# Tuning an antibody against a bacterial dehydratase, round by round

The target is a putative bacterial pterin-4-alpha-carbinolamine dehydratase: MKRLSEYPCAATPKGAPKLTDEQQRELVQQIVDWQIELNSGTAQLSRVYQVDNFVQAMAFANQITLIAEDGNHHPALLVEWGRIRVSWWSHSIGGLHLNDFVMAAKTDEIYNAL

The starting antibody Fv, with heavy and light chains each numbered sequentially: VH: QVQLVQSGAEVKKPGSSVKVSCKASGGSLTRFLISWVRQAPGQGLEWMGWIIPKTGRTNYAQKFQGRVIITADESSNTAYMELNSLKSEDTAVYYCAKFLTGLFVPGGGGGKVDEDIWGQGTMVTVSS VL: DIVLTQTPLSLPVSLGDQASISCRSSQSLDTPGVGVQLHWYLQKPGQSPKLLIYKASDRYSGVPDRFSGSGSGTDFTLKISRVEAEDLGVYFCSQYILLKPATFGAGTKLELK

A model of the two together, with the target as the first chain:
Amino acid sequence: MKRLSEYPCAATPKGAPKLTDEQQRELVQQIVDWQIELNSGTAQLSRVYQVDNFVQAMAFANQITLIAEDGNHHPALLVEWGRIRVSWWSHSIGGLHLNDFVMAAKTDEIYNAL
Amino acid sequence: QVQLVQSGAEVKKPGSSVKVSCKASGGSLTRFLISWVRQAPGQGLEWMGWIIPKTGRTNYAQKFQGRVIITADESSNTAYMELNSLKSEDTAVYYCAKFLTGLFVPGGGGGKVDEDIWGQGTMVTVSS
Amino acid sequence: DIVLTQTPLSLPVSLGDQASISCRSSQSLDTPGVGVQLHWYLQKPGQSPKLLIYKASDRYSGVPDRFSGSGSGTDFTLKISRVEAEDLGVYFCSQYILLKPATFGAGTKLELK
């Protein structure tokens, strides 16, 4: 399997199957700082990034806009002074798909390139 | 302030390889993405690829795919660009660079700054 | 791939002239979230390129206010209101977005008549 960050940005079509627990465990090895969390019964990928201040947190959020618009697949973002929480999931299936792991990996690459 | 310092000029034969080094000083190489750009004599600038030193992830221009290898060594704080199967048209100055991320006021007010940083360039001459 | 086309390729001037250099992109550089991703560099002989203008119109630290940039979409201009000897060299437009391939224009040589 090639690096998750090398896959194209994409939205998940309705009716696509959710990932199995085994598939999730394999994929998470490429995004080790992310957690799979249940939010009102919906599985989501979540990570909190530490940054220096609110301006940097907003700037990071704006870079995420690039990949979100490229794939027409958008995260939840909570921007605070010195930190930003990013959550990816596929609303169309109410859970996690390969595309969510791809976007998490690309989000990590943005952070690692700042 | 971070600086990028490159290895010295090289003269190579066609068919051989060259490996140019780019050492960061004043900061960790793993904090940013490094691009490699070349410039043939009297010509424009040509992007070759980049590396994320922290992960080793690379992206190469299509023209150089299969001939270029970009690496980074965290312990020596140095990035490398290797170009194989050299031809006379590969005669150029090779630069490593960190471009602006576009996220902060460059050189700006307060602590964190976003900087455009280029190495001094390495002349590689390919001749028979 | 994004192609940047600069005009003119050579621009002879007298000191004190106004100079204007054009860059046209093969596709829009208006970029969601991060703005216009067109930049200008000056390269003097024997030196690495130095950033002058980023995001079409913003002057980089230490760049004199006689340099100005404008444009959006596909058409961009760099102007020098009063050319000084230290401004001579080759001007490049470039585009780059974090984690994507960068490209450069062919350059415009600003030289004395």
């Amino acid at each position: 399997m090639k690096r998750l960050s090398e896959y194209p940005c994409a939205a998940t079509p309705k009716g696509a199957p959710k990932l199995t627990d085994e598939q999730q465990r394999e994929l998470v090895q490429q995004i080790v700082d992310w957690q799979i969390e249940l939010n009102s019964g919906t599985a989501q990928l979540s990570r909190v990034y530490q940054v220096d201040n609110f301006v940097q947190a907003m700037a990071f959020a704006n870079q995420i806009t690039l990949i979100a618009e490229d794939g027409n697949h958008h995260p939840a973002l909570l921007v605070e002074w010195g930190r930003i929480r990013v959550s990816w999931w596929s609303h169309s299936i109410g859970g996690l798909h390969l595309n969510d792991f791809v976007m998490a990996a690309k989000t990590d690459e943005i952070y690692n390139a700042l | 302030q971070v600086q990028l310092v490159q290895s010295g000029a090289e003269v190579k034969k066609p068919g051989s390889s060259v490996k140019v080094s780019c050492k960061a000083s004043g900061g960790s190489l793993t904090r940013f993405l490094i691009s490699w750009v070349r410039q043939a004599p009297g010509q424009g600038l040509e992007w070759m690829g980049w590396i994320i030193p922290k992960t080793g992830r690379t992206n190469y221009a299509q023209k150089f795919q299969g001939r270029v290898i970009i690496t980074a060594d965290e312990s020596s704080n140095t990035a490398y660009m290797e170009l194989n199967s050299l031809k006379s048209e590969d005669t150029a100055v090779y630069y490593c660079a960190k471009f602006l991320t576009g996220l902060f006021v460059p050189g700006g007010g307060g602590g964190k700054v976003d900087e455009d940083i280029w190495g001094q360039g390495t002349m590689v001459t390919v001749s028979s | 791939d994004i192609v940047l086309t600069q005009t003119p390729l050579s621009l002879p001037v007298s000191l004190g002239d106004q100079a204007s250099i054009s860059c046209r992109s093969s596709q829009s550089l208006d970029t969601p979230g991060v703005g216009v991703q067109l930049h200008w560099y000056l390269q003097k002989p024997g030196q690495s390129p130095k950033l002058l203008i980023y995001k079409a119109s913003d002057r980089y630290s230490g760049v004199p206010d006689r340099f100005s940039g404008s444009g959006s979409g596909t058409d961009f201009t760099l102007k020098i209101s009063r050319v000084e000897a230290e401004d001579l060299g080759v001007y490049f437009c470039s585009q780059y977005i974090l984690l994507k391939p960068a490209t450069f224009g062919a350059g415009t040589k600003l030289e004395l008549k």

All structures and outcomes here are computed predictions, judged at the binding interface, and none has been measured.

## 1. What does heavy Phe32Arg do?

It comes out ahead of the starting design in the prediction. In CDR-H1, Phe32 only grazes the target's Asn112 and Ala113. Arg32 forms a backbone-to-backbone hydrogen bond with Asn112, while neighboring heavy Arg31 settles against the target's Tyr111 and Asn112. Since the new bond involves no side chain, the benefit may lie in how the loop sits. This design becomes the baseline.

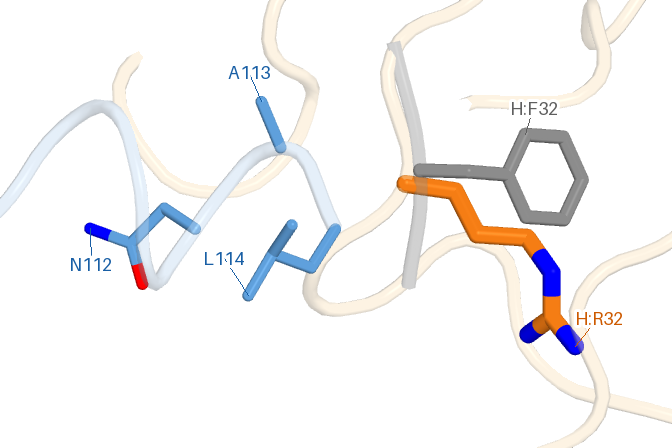
Heavy Phe32Arg near the target's Asn112, Ala113 and Leu114, with the old side chain gray, the new one orange and target residues blue. Here and below, any dashes link polar atoms that lie close in one sampled model; a bond that most other predictions lack is treated as absent in the text.

## 2. How does heavy Arg57Ala + light Leu98Ile fare?

The pair falls behind the baseline and is dropped. Arg57, in CDR-H2, lies against the target's Arg3 and forms salt bridges with Glu6 and Glu109, which short, uncharged alanine cannot do. In CDR-L3, Leu98 touches the target's Gln63, Ile110 and Ala113, whereas isoleucine keeps only Ala113. Either loss could be responsible.

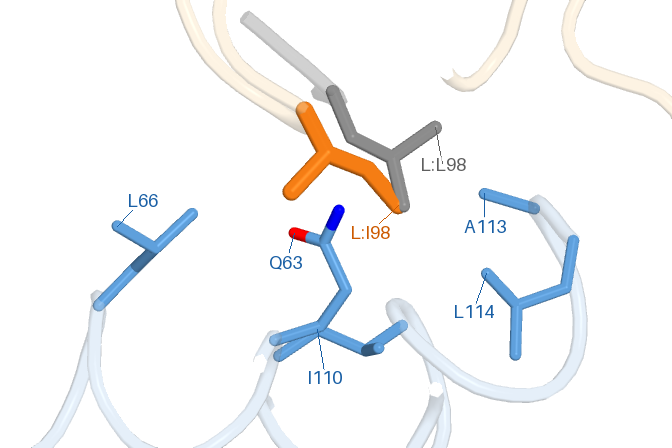
Light Leu98Ile beside the target's Gln63, Leu66, Ile110, Ala113 and Leu114.

## 3. What about heavy Arg57Val alone?

The prediction puts it far behind, so Arg57 stays. Valine still touches the target's Arg3 but loses both glutamates. With nothing else mutated, this suggests that the site needs arginine's reach, its positive charge, or both.

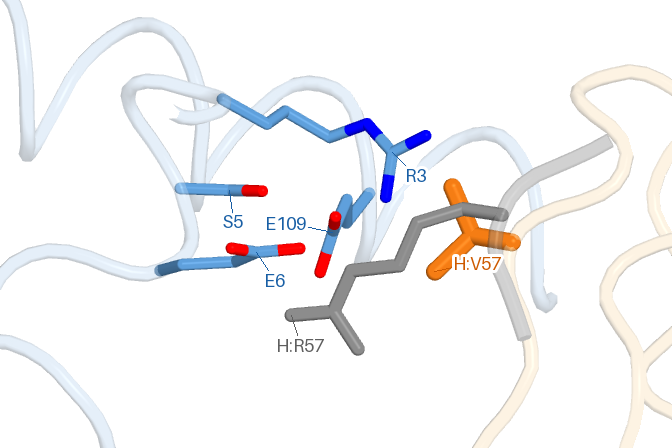
Heavy Arg57Val with the target's Arg3, Ser5, Glu6 and Glu109.

## 4. What happens with heavy Arg57Tyr?

This mutation lands far behind the baseline and is discarded. Tyrosine is large and can hydrogen-bond, but it has no positive charge to offer the target's glutamates. The model cannot place the antibody reliably, so there are no new contacts to interpret.

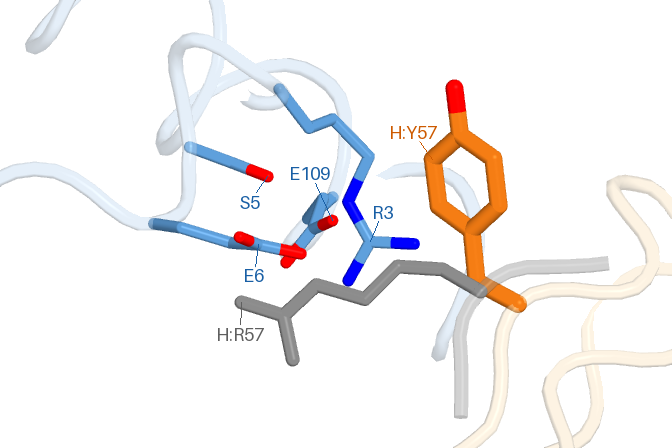
Heavy Arg57Tyr and the target's Arg3, Ser5, Glu6 and Glu109.

## 5. Where does heavy Thr55Ile land?

It finishes about level, and the baseline keeps Thr55. This CDR-H2 residue hydrogen-bonds to the target's Arg3 through its backbone, so isoleucine can preserve the bond. Ile55 adds packing against the target's Glu109, while heavy Arg57 loses its salt bridge to Glu6. The gain and loss may cancel.

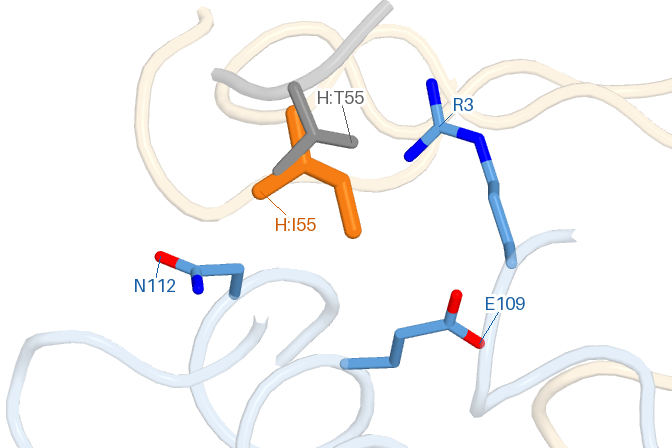
Heavy Thr55Ile near the target's Arg3, Glu109 and Asn112.

## 6. What comes of light Gly33His + Leu98Glu?

Together they come out far behind, and neither is kept. In the baseline, Gly33 in CDR-L1 brushes the target's Asn62 and Thr65, and Leu98 rests on a partly hydrophobic patch including Ile110 and Ala113. Burying a charge there could be costly, but the predicted arrangement is too uncertain to show this, and histidine may also contribute.

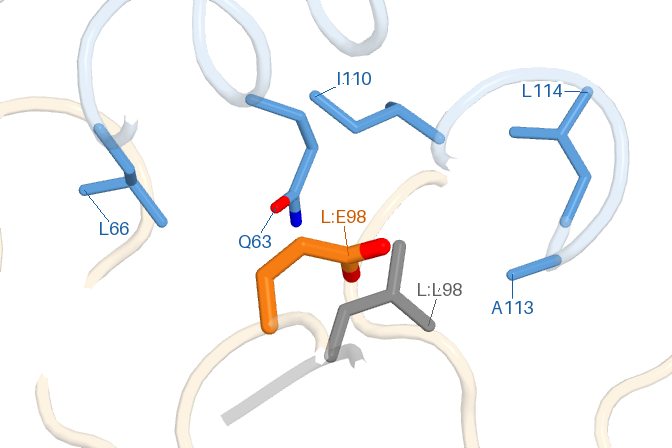
Light Leu98Glu with the target's Gln63, Leu66, Ile110, Ala113 and Leu114.

## 7. How does heavy Arg57Glu + light Pro32Thr compare?

The combination trails by a wide margin and is set aside. Glu57 makes a salt bridge with the target's Arg3 and a hydrogen bond with Ser5, but gives up arginine's bridges and brings negative charge close to Glu109. In CDR-L1, Thr32 loses proline's contact with the target's Glu69. Repulsion is a plausible cause, though it is not tested separately.

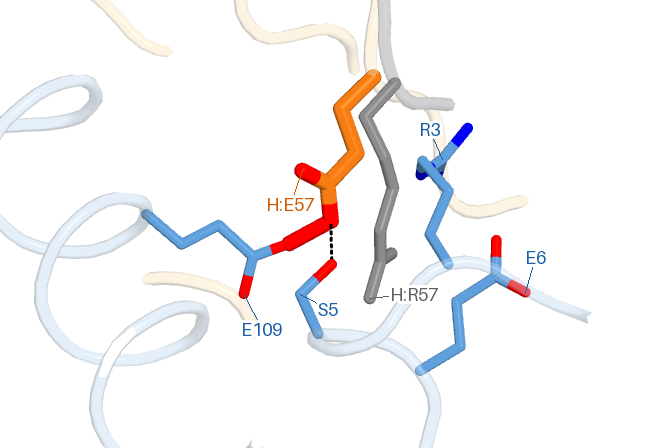
Heavy Arg57Glu among the target's Arg3, Ser5, Glu6 and Glu109.

## 8. What does heavy Arg57Gln + Leu103Phe do?

It ends up far behind, leaving the baseline unchanged. Glutamine still reaches the target's Arg3 and Glu109 but cannot form salt bridges. In CDR-H3, Phe103 trades leucine's contacts with the target's Gln63 and Leu114 for Ala59, and heavy Phe104 loses its packing on Gln56 and Ala59. Both loops give something up, so the cause is unresolved.

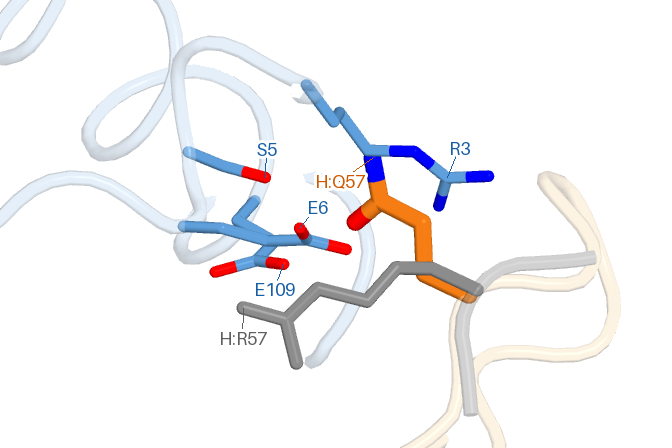
Heavy Arg57Gln beside the target's Arg3, Ser5, Glu6 and Glu109.

## 9. And heavy Ile52Leu + Arg57Tyr?

The prediction places this pair far behind, and it goes no further. Ile52, also in CDR-H2, packs against the target's Glu109 and Asn112 in the baseline, but the mutant yields no trustworthy complex. Tyr57 alone has the same effect, so we learn little about Leu52 except that it offers no rescue.

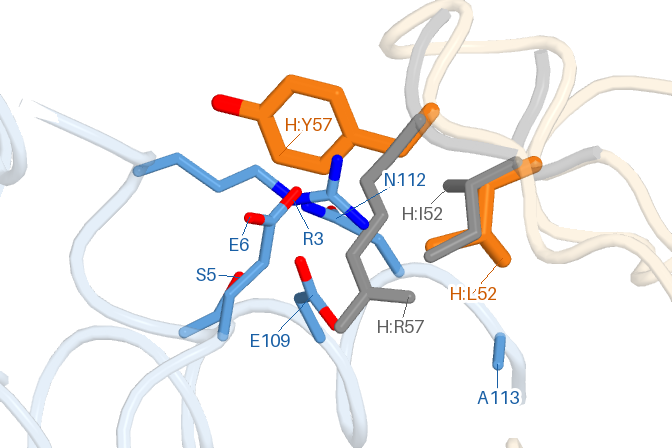
Heavy Ile52Leu + Arg57Tyr with the target's Arg3, Ser5, Glu6, Glu109, Asn112 and Ala113.

## 10. What about heavy Leu103Val + Val113Tyr?

These CDR-H3 mutations come out ahead and form the new baseline. The smaller Val103 keeps the target's Gln63 and exchanges Leu114 for Ala59. Heavy Val113 has no consistent contact, whereas tyrosine reaches the target's Asn53 and Val55. Heavy Arg31 and Thr101 gain backbone hydrogen bonds as heavy Lys112 loses its own. The loop may fit better overall, but neither mutation can be credited alone.

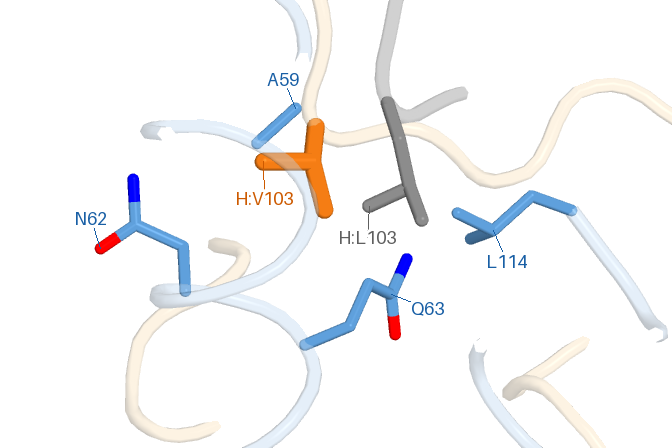
Heavy Leu103Val near the target's Ala59, Asn62, Gln63 and Leu114.

## 11. How does heavy Phe104Gly + light Thr31Val fare?

The result is roughly a tie, and the baseline stands. Glycine removes the CDR-H3 ring that lies against the target's Gln56 and Ala59. In CDR-L1, Val31 only skims the target's Leu66, where threonine packs against it. The contacts do not explain why these losses cost so little.

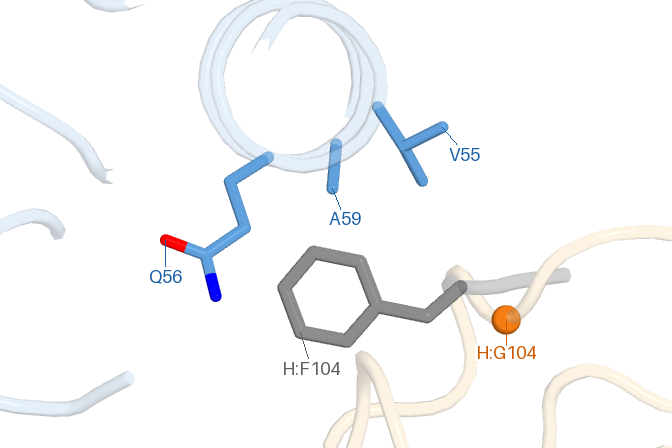
Heavy Phe104Gly beside the target's Val55, Gln56 and Ala59.

## 12. What happens with heavy Arg32Met?

Methionine falls far behind, so Arg32 remains. Both residues make only glancing contact around the target's Asn112 and Leu114. The losses appear elsewhere: heavy Arg31 gives up packing on Asn112 and its backbone bond to Leu114, and heavy Arg57 no longer packs against Glu6. As in round 1, arginine seems to help indirectly, perhaps by positioning its neighbors.

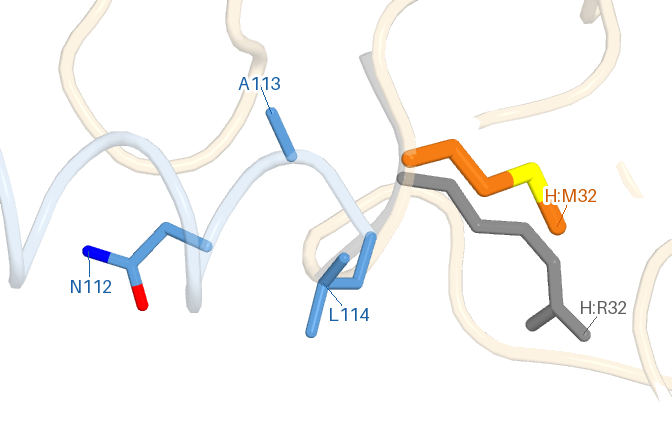
Heavy Arg32Met with the target's Asn112, Ala113 and Leu114.

## 13. Where does light Thr31Val + Gly33Leu land?

The pair comes out ahead, and both mutations join the baseline. Leucine supplies a side chain that glycine lacks, turning a faint touch into packing against the target's helical Asn62 and Thr65. Val31 again only skims Leu66, and the backbone bonds gained in round 10 disappear. Leu33 looks the likelier contributor, though it is never tried alone.

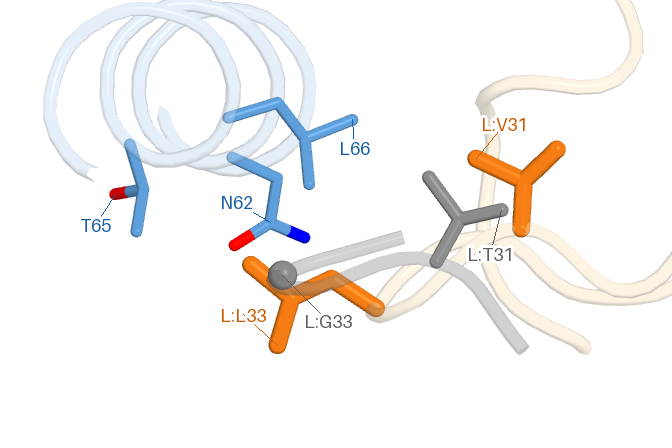
Light Thr31Val + Gly33Leu beside the target's Asn62, Thr65 and Leu66.

## 14. What comes of heavy Arg31Thr + Arg57Ser?

This design finishes far behind and is dropped. Arg31 hydrogen-bonds to the backbone of the target's Tyr111 and packs against Tyr111 and Asn112, while the shorter threonine makes only slight contact nearby. Ser57 hydrogen-bonds to the target's Arg3 and Glu109, but the Glu109 salt bridge is gone. The antibody also shifts on the target, and either mutation could be the cause.

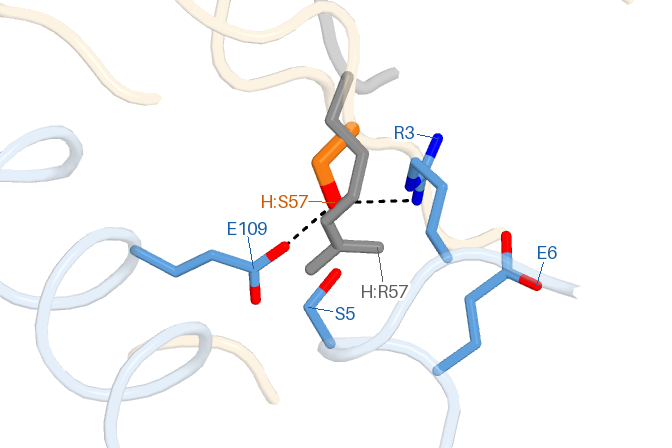
Heavy Arg57Ser and the target's Arg3, Ser5, Glu6 and Glu109.

## 15. How does heavy Thr101Lys + Tyr113Phe compare?

It comes out behind, so the baseline holds. In CDR-H3, Lys101 keeps threonine's contact with the target's Leu114 and adds Ala113. Phe113 packs against the target's Val55, whereas Tyr113 in this baseline only brushes Asn53 and Gln56. The added packing does not explain the decline; a charge beside hydrophobic residues or the missing hydroxyl might.

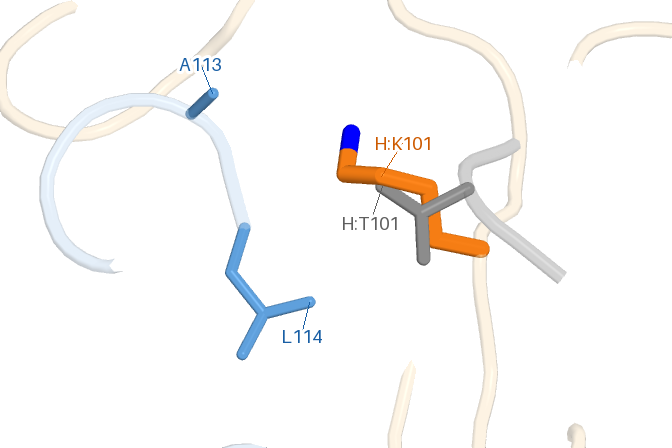
Heavy Thr101Lys near the target's Ala113 and Leu114.

## The final design

The best design is the baseline from round 13, carrying heavy Phe32Arg + Leu103Val + Val113Tyr and light Thr31Val + Gly33Leu. It comes out far ahead of the start, with a confidently predicted interface.

Its sequence is: VH: QVQLVQSGAEVKKPGSSVKVSCKASGGSLTRRLISWVRQAPGQGLEWMGWIIPKTGRTNYAQKFQGRVIITADESSNTAYMELNSLKSEDTAVYYCAKFLTGVFVPGGGGGKYDEDIWGQGTMVTVSS VL: DIVLTQTPLSLPVSLGDQASISCRSSQSLDVPLVGVQLHWYLQKPGQSPKLLIYKASDRYSGVPDRFSGSGSGTDFTLKISRVEAEDLGVYFCSQYILLKPATFGAGTKLELK

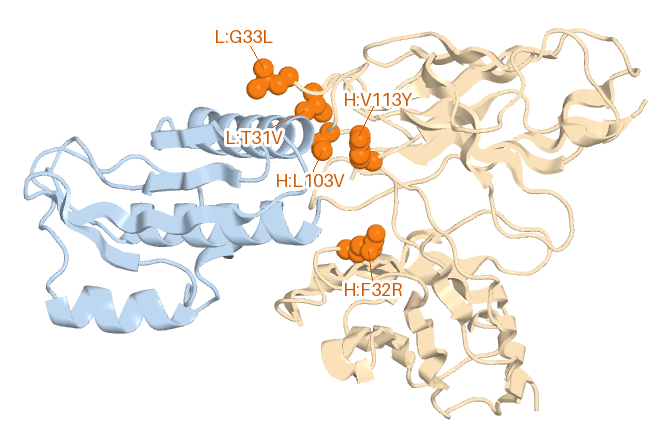
The final complex, with the target pale blue, the antibody pale orange and side chains that differ from the start as orange spheres.

## What does this target want from a binder?

Most clearly, the predictions favor arginine at heavy 57, lying against the target's Arg3 and Glu6 and forming a salt bridge with Glu109. Every design replacing it falls behind, though only valine and tyrosine are tried alone. They also favor arginine over phenylalanine or methionine at heavy 32, apparently supporting heavy Arg31 against the target's Tyr111 and Asn112.

Around these arginines, the favored contacts are largely hydrophobic. Heavy Leu33 and Ile52, with light Leu98 and Leu99, cover the target's C-terminal helix. Heavy Val103 meets the target's Gln63 and Leu114, and light Leu33 rests on Asn62 and Thr65. Val103 is favored together with heavy Tyr113, and light Leu33 together with light Val31. Heavy 55, which bonds through its backbone, tolerates threonine or isoleucine, and heavy Phe104 may be dispensable.

The predictions argue against removing the positive charge facing the target's Glu109. More tentatively, since the evidence comes from paired mutations, they disfavor shortening heavy Arg31 or adding charge at light 98 or heavy 101, beside the target's hydrophobic C-terminal residues.